Client: The target is a thioredoxin family protein from Flavobacterium: MKSFEQIIHSDKPVLIDFYLPVCAPCEKLATVLDSVKQSLGNRIKVVKVDVERNKALAHAYKVRLVPTVMLFQKGKKLWQQSGMVSSGELLGTILQKSN

The starting nanobody, numbered sequentially along its chain: QVQLQESGGGLVMTGGSLRLSCAVSGRTLSVLSIAWFRQAPGKEREFVSGMFWDNGRTYSADSVKDRFTISRDKTKNTVYLQMNSLKPEDTAVYYCAAYAPPPGSPPGSSMYLIYWGQGTQVTVSS

The predicted pose of the binder on its target:
Amino acid sequence: MKSFEQIIHSDKPVLIDFYLPVCAPCEKLATVLDSVKQSLGNRIKVVKVDVERNKALAHAYKVRLVPTVMLFQKGKKLWQQSGMVSSGELLGTILQKSN
Amino acid sequence: QVQLQESGGGLVMTGGSLRLSCAVSGRTLSVLSIAWFRQAPGKEREFVSGMFWDNGRTYSADSVKDRFTISRDKTKNTVYLQMNSLKPEDTAVYYCAAYAPPPGSPPGSSMYLIYWGQGTQVTVSS
Repeated sequence: MKSFEQIIHSDKPVLIDFYLPVCAPCEKLATVLDSVKQSLGNRIKVVKVDVERNKALAHAYKVRLVPTVMLFQKGKKLWQQSGMVSSGELLGTILQKSN
Repeated sequence: QVQLQESGGGLVMTGGSLRLSCAVSGRTLSVLSIAWFRQAPGKEREFVSGMFWDNGRTYSADSVKDRFTISRDKTKNTVYLQMNSLKPEDTAVYYCAAYAPPPGSPPGSSMYLIYWGQGTQVTVSS
């Protein structure tokens, strides 16, 4: 079972989706992330993090707003955004920011 | 901001019922979702049941979905959690939470801040 540290130290880009249940923009962002995952396949990982079940982690990364998405690669945070992002913007960001 | 006040907690026997209330005040027109969470000693706070404010759709955690029902009084900004067939593992502090955009957010904001009540203790004895 992989820890969060192991997950973000991946050579592949990793999207971390910080969310809560019963959150309309969180549900909409999840569908955007599904679309991006379909487009990029095995070239990325997508991981969802419930901020209340993972309070220490959310606090360590200063997550105050849901949804918040972060892009990691090789242990480094490359980008983040709170709220919605379009699939086109997210795809472009991944290609621009990651190796 | 958004203020939440829980009430209705207490001691109840296994198999019993209890109804929690959550009165919401302040920026109530900004509230987009209301949810109940609970925290047992030594555990993380976990989602129990919630409601989307615009259309009334509800969702409950699998562990409670057959026993707990969230509802609201549309006229009073009050949300309820009806808890039936209570078990000792339901013992926890129950919190009401409201999801709303940060103050000053533009219309249609897609990011939520979470406002918490102080919690109400529910104890289920054998």

Consultant: All structures and binding changes here are computed predictions, not measurements.

Client: What happens with the nanobody's serine 33 to aspartate, phenylalanine 52 to leucine and arginine 57 to methionine?

Consultant: Predicted affinity falls sharply, with no reliable binding arrangement. In the parent, CDR1's Ser33 hydrogen-bonds to the backbone of target Val22, while in CDR2, Phe52 covers target residues 22 to 24 and Glu27, and Arg57 forms a salt bridge with that glutamate. Any of the substitutions could be responsible.

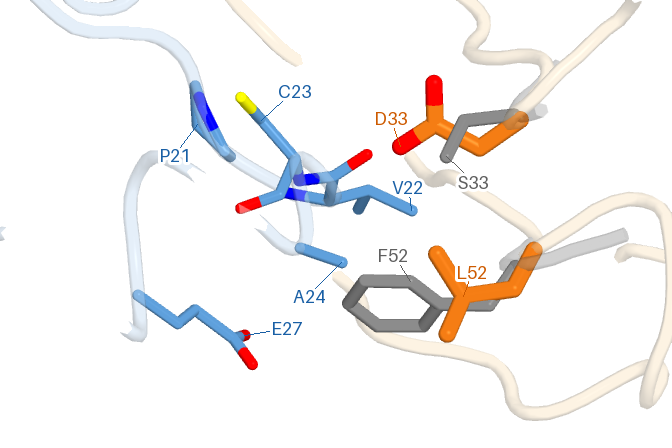
Phenylalanine 52 to leucine and serine 33 to aspartate on the parent's pose near target Val22 and Glu27, with old side chains gray, new ones orange and target residues blue. Dashes in these pictures mark polar contacts in a single prediction; only those that persist from model to model count as bonds in the text.

Client: And leucine 32 to alanine, proline 106 to serine and isoleucine 114 to tyrosine?

Consultant: The modelled interface deteriorates badly, leaving the placement uncertain. Of these, only CDR3's Ile114 has a steady contact, with target Leu20. Tyrosine may be too bulky there, but it isn't tested alone.

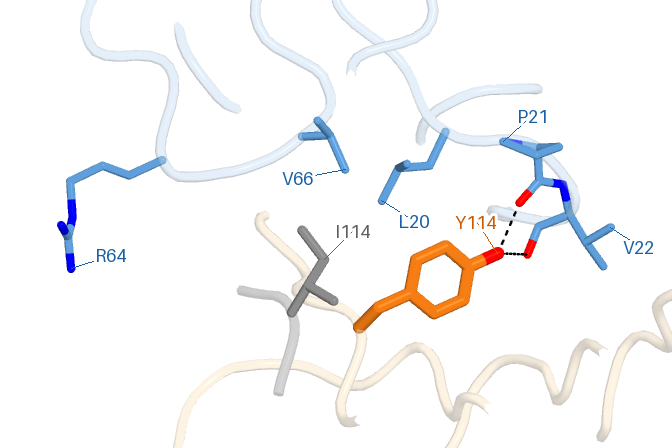
Isoleucine 114 to tyrosine near target Leu20 and Val66.

Client: What about just arginine 57 to histidine?

Consultant: It ranks far worse and has no dependable pose. Histidine is shorter and mostly neutral, so this parent probably relies on the salt bridge to target Glu27.

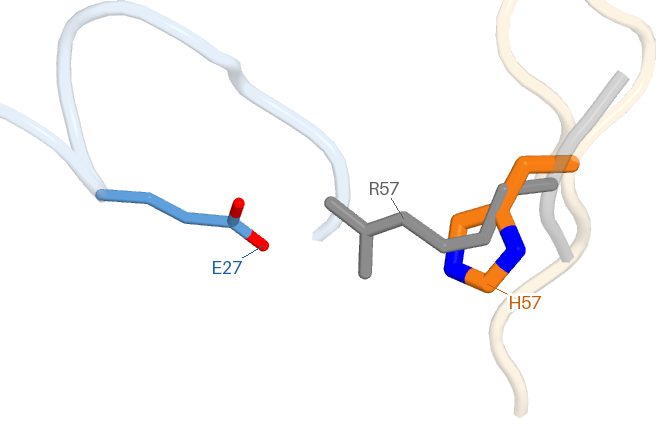
Arginine 57 to histidine on the parent's pose, beside target Glu27.

Client: Phenylalanine 52 to leucine, serine 110 to phenylalanine and tyrosine 112 to glutamate?

Consultant: Predicted binding is much weaker, without a credible complex. In the parent's CDR3, Ser110 hydrogen-bonds to target Met84's backbone, and Tyr112 rests against target Cys23 and Pro25. A charge may suit that nonpolar patch poorly, though the other substitutions could matter too.

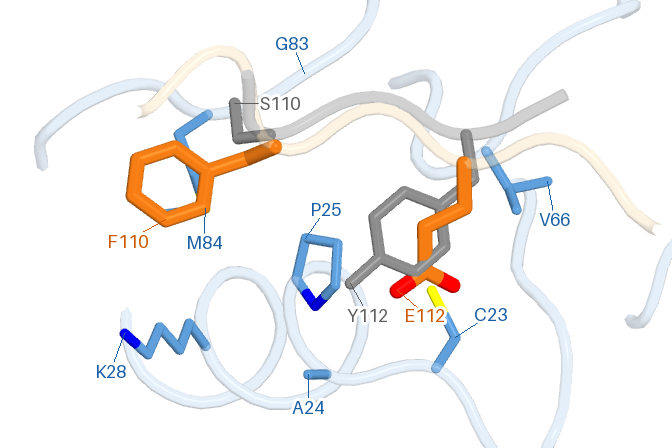
Serine 110 to phenylalanine and tyrosine 112 to glutamate near target Cys23, Pro25 and Met84.

Client: How do serine 33 to methionine, phenylalanine 52 to tryptophan and methionine 111 to histidine fare?

Consultant: Far worse in the ranking, with no trustworthy pose. Two larger side chains may crowd target Val22, while histidine replaces a flexible CDR3 residue lying against target Leu65 and Ser82.

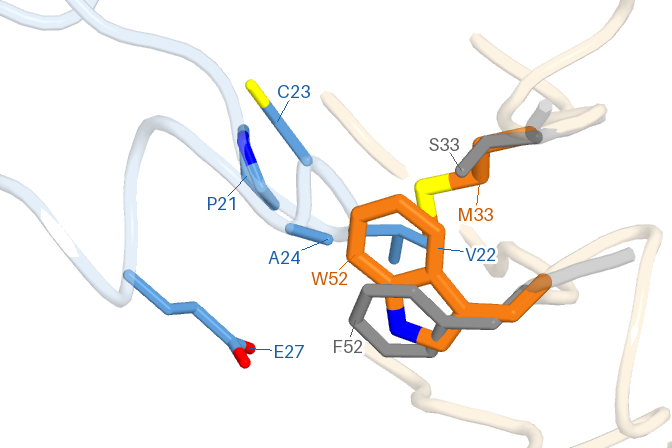
Phenylalanine 52 to tryptophan and serine 33 to methionine on the parent's pose, around target Val22.

Client: Leucine 29 to serine, proline 106 to serine and leucine 113 to serine?

Consultant: Predicted affinity falls. CDR3's Leu113 sits against target Arg64 and Leu65, whereas serine only grazes Leu65. Lost hydrophobic contact is a plausible cause, since the other two positions have no steady contacts before or after.

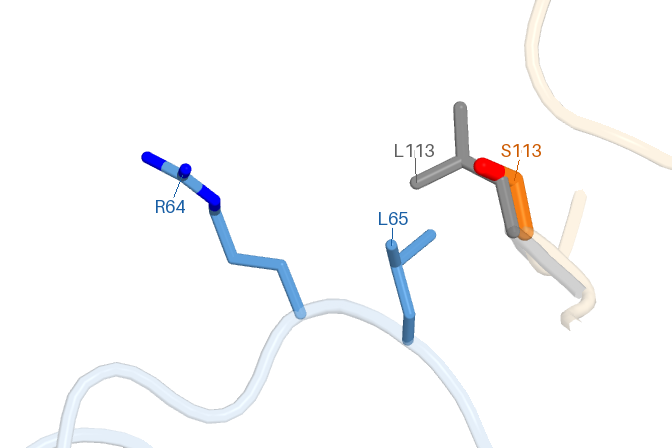
Leucine 113 to serine beside target Arg64 and Leu65.

Client: Leucine 29 to serine, phenylalanine 52 to tyrosine and methionine 111 to arginine?

Consultant: The modelled interface improves, making this candidate the parent. Tyr52 loses contact with target Cys23 but still covers Val22, Ala24 and Glu27, and adds a hydrogen bond to Glu27. Arg111 keeps methionine's contacts with target Leu65 and Ser82, and CDR1's Ser29 stays clear. The hydrogen bond is an appealing explanation, but the credit can't be divided.

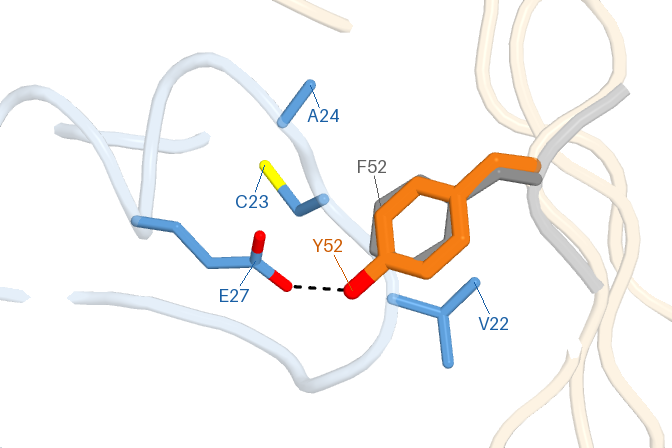
Phenylalanine 52 to tyrosine beside target Val22, Ala24 and Glu27.

Client: What does arginine 111 to isoleucine do?

Consultant: Predicted affinity drops steeply, and the pose becomes unreliable. Methionine and arginine both lie along target Leu65 and Ser82, suggesting that the site needs length and flexibility, which short, branched isoleucine lacks.

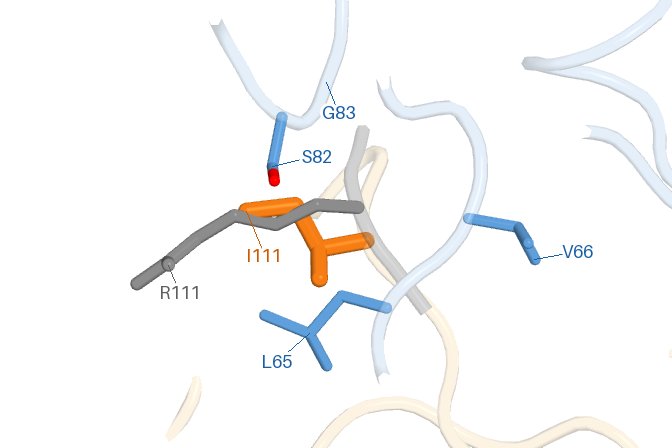
Arginine 111 to isoleucine near target Leu65 and Ser82.

Client: Tyrosine 52 to phenylalanine, proline 107 to serine and arginine 111 to methionine?

Consultant: That ranks much worse. Phe52 regains target Cys23 but loses the hydrogen bond to Glu27. Met111 keeps the same partners, and CDR3's position 107 has none either way. In the framework, Phe37 loses target Leu20, and Arg45 loses its salt bridge to target Glu52. This fits a benefit from Tyr52 or Arg111, although removing the proline could also unsettle the loop.

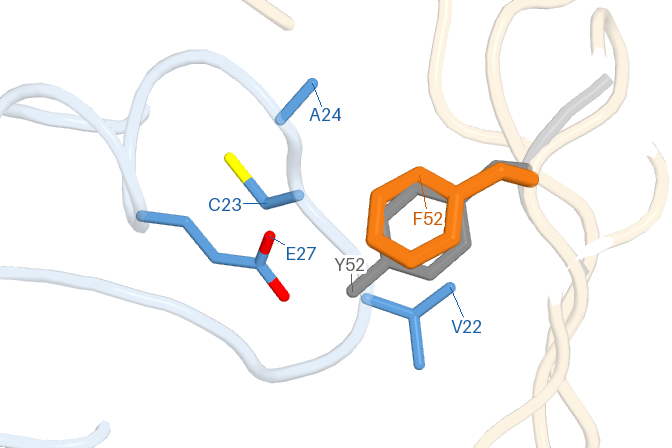
Tyrosine 52 to phenylalanine near target Cys23 and Glu27.

Client: Serine 33 to threonine, tyrosine 99 to threonine and isoleucine 114 to leucine?

Consultant: Much weaker predicted binding, with no convincing placement. CDR3's Tyr99 touches target Leu20, Val22 and Cys23 and hydrogen-bonds to Pro21's backbone. Threonine can hardly span all that, though even the two conservative substitutions may contribute.

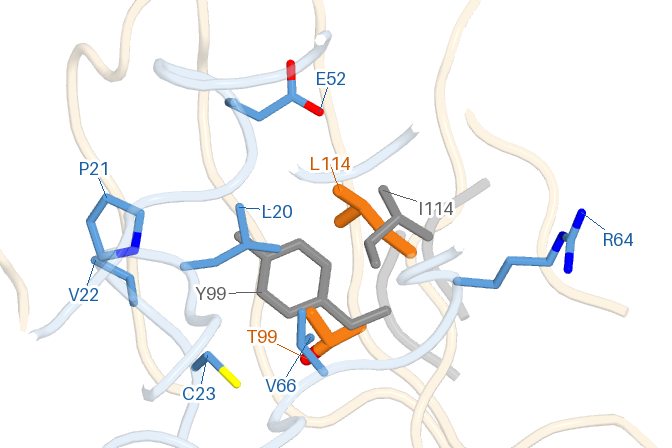
Tyrosine 99 to threonine and isoleucine 114 to leucine near target Leu20 to Cys23.

Client: And serine 110 to alanine alone?

Consultant: The modelled interface deteriorates. Alanine touches target Pro25, and the binder's Leu113 gains contact with target Arg64, but the packing and hydrogen bond with target Met84 disappear. Serine's hydroxyl appears to be worth more than those gains.

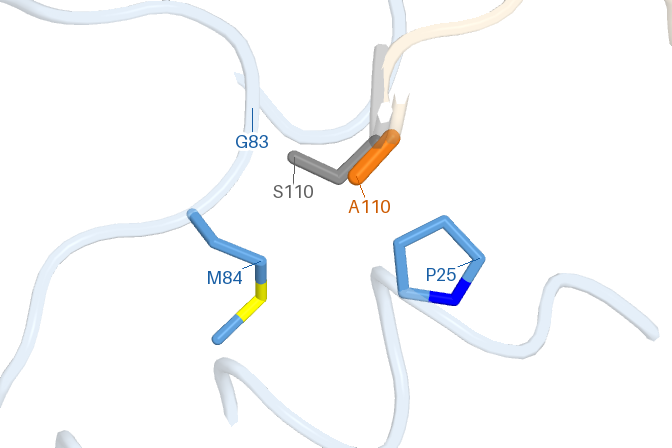
Serine 110 to alanine near target Pro25 and Met84.

Client: Serine 33 to tyrosine, tyrosine 99 to arginine and isoleucine 114 to leucine?

Consultant: Predicted affinity falls a long way, and no pose is dependable. In the parent, all three meet the largely nonpolar target loop from Leu20 to Cys23. Added bulk at 33 or charge at 99 could disturb that fit.

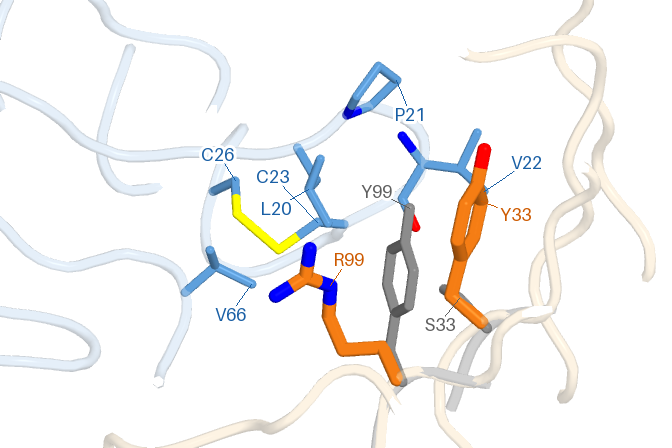
Tyrosine 99 to arginine and serine 33 to tyrosine on the parent's pose, near target Leu20 to Cys23.

Client: What about tyrosine 112 to tryptophan?

Consultant: Predicted binding is essentially unchanged, so the parent keeps tyrosine. Tryptophan preserves contact with target Cys23 and Pro25 and the backbone-to-backbone hydrogen bond with Val66, and also reaches Ala24. Either aromatic seems to serve.

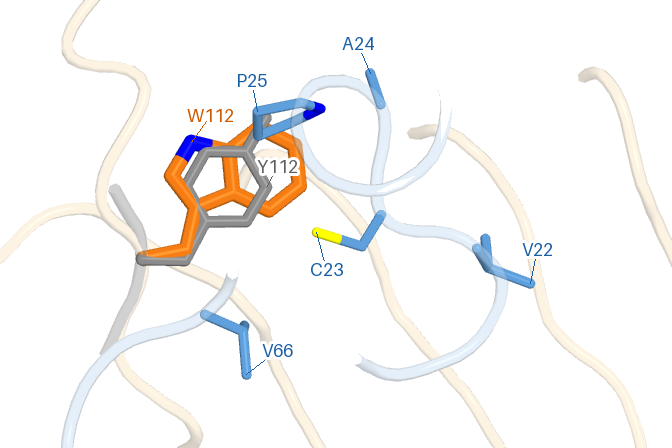
Tyrosine 112 to tryptophan near target Cys23, Ala24, Pro25 and Val66.

Client: Glycine 50 to leucine, tyrosine 99 to arginine and serine 110 to threonine?

Consultant: The candidate ranks far worse and cannot be placed reliably. CDR2's Gly50 just brushes target Val22, so leucine may not fit. Tyr99's ring is also gone, and threonine adds a methyl near target Met84, leaving the cause unresolved.

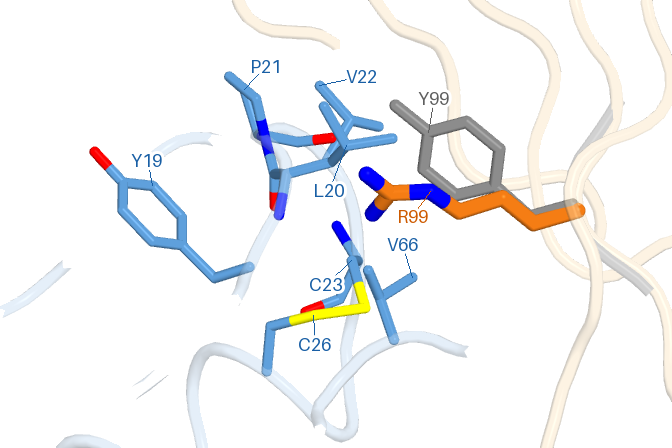
Tyrosine 99 to arginine on the parent's pose, near target Leu20 to Cys23.

Client: Glycine 50 to phenylalanine by itself?

Consultant: The modelled interface deteriorates severely. The nanobody adopts a different pose, with Phe50 against target Leu95 instead of near Val22. The original arrangement probably has no room for a ring there.

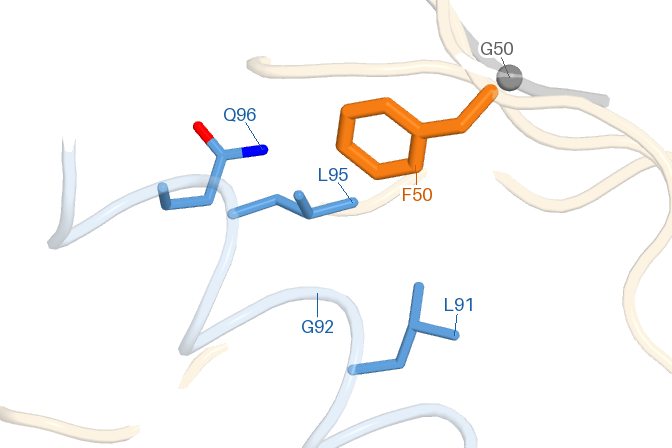
Glycine 50 to phenylalanine near target Leu95, with the parent superimposed on the candidate's pose.

Client: And only leucine 32 to alanine?

Consultant: Predicted affinity rises, and this becomes the parent. Neither side chain at this CDR1 position steadily touches the target, so contacts don't explain the gain. The earlier setback involving Ala32 may therefore have come from its companion substitutions, though the parent differs.

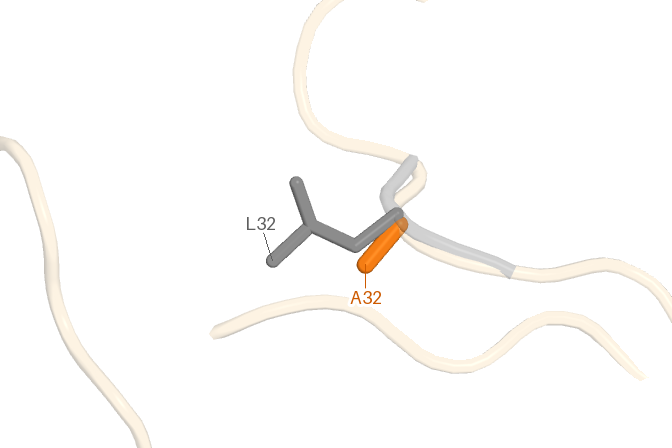
Leucine 32 to alanine, with no target residue close enough to draw.

Client: Methionine 51 to asparagine, tyrosine 52 to arginine and tyrosine 99 to valine?

Consultant: Predicted binding is far weaker, with no clear pose. CDR2's Met51 only skims target Val22, but both tyrosines combine packing around it with hydrogen bonds. Losing both rings plausibly costs the most.

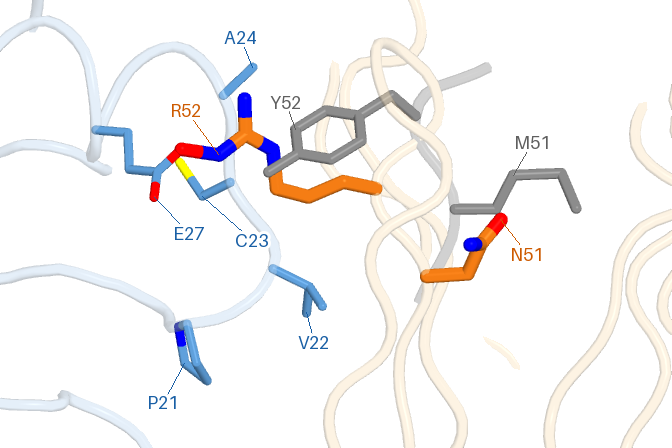
Tyrosine 52 to arginine and methionine 51 to asparagine near target Val22 and Glu27.

Client: Which design comes out best?

Consultant: The one carrying leucine 29 to serine, leucine 32 to alanine, phenylalanine 52 to tyrosine and methionine 111 to arginine. It ranks far better than the start, with a confidently modelled interface: QVQLQESGGGLVMTGGSLRLSCAVSGRTSSVASIAWFRQAPGKEREFVSGMYWDNGRTYSADSVKDRFTISRDKTKNTVYLQMNSLKPEDTAVYYCAAYAPPPGSPPGSSRYLIYWGQGTQVTVSS

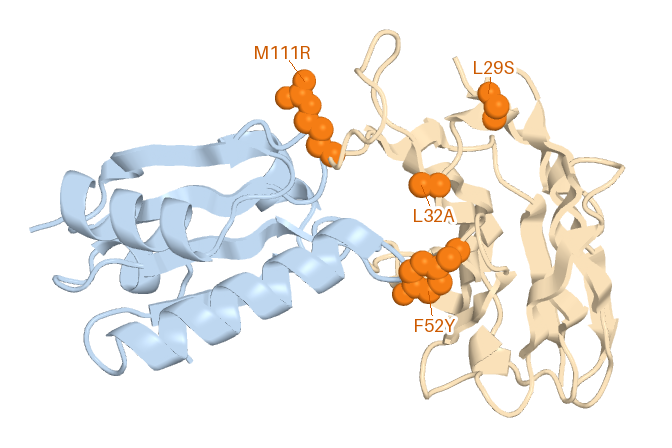
The final complex, with the target pale blue, the binder pale orange and substituted side chains as orange spheres.

Client: So what does this target want from a binder?

Consultant: The predictions favor aromatics around the target's Leu20 to Glu27 stretch: Tyr52 and Tyr99, which also hydrogen-bond, and tyrosine or tryptophan at 112. Small Ser33 and Gly50 fit beside target Val22, although 33 is never varied alone.

In CDR3, they favor Ser110's hydroxyl for target Met84, a long, flexible residue at 111 and hydrophobic Leu113 against target Leu65, and Ile114 against target Leu20. Away from the interface, alanine is preferred to leucine at 32.

The framework contributes contacts that go untested: Phe37, Phe47 and Trp116 pack against the target, while Arg45 and Glu46 form salt bridges with target Glu52 and Arg53 respectively.

The predictions argue against bulk at 50, isoleucine at 111, alanine at 110 and, less directly, losing the aromatic rings. Histidine at 57 also fares badly in the starting design, although Arg57's salt bridge is not among the final contacts.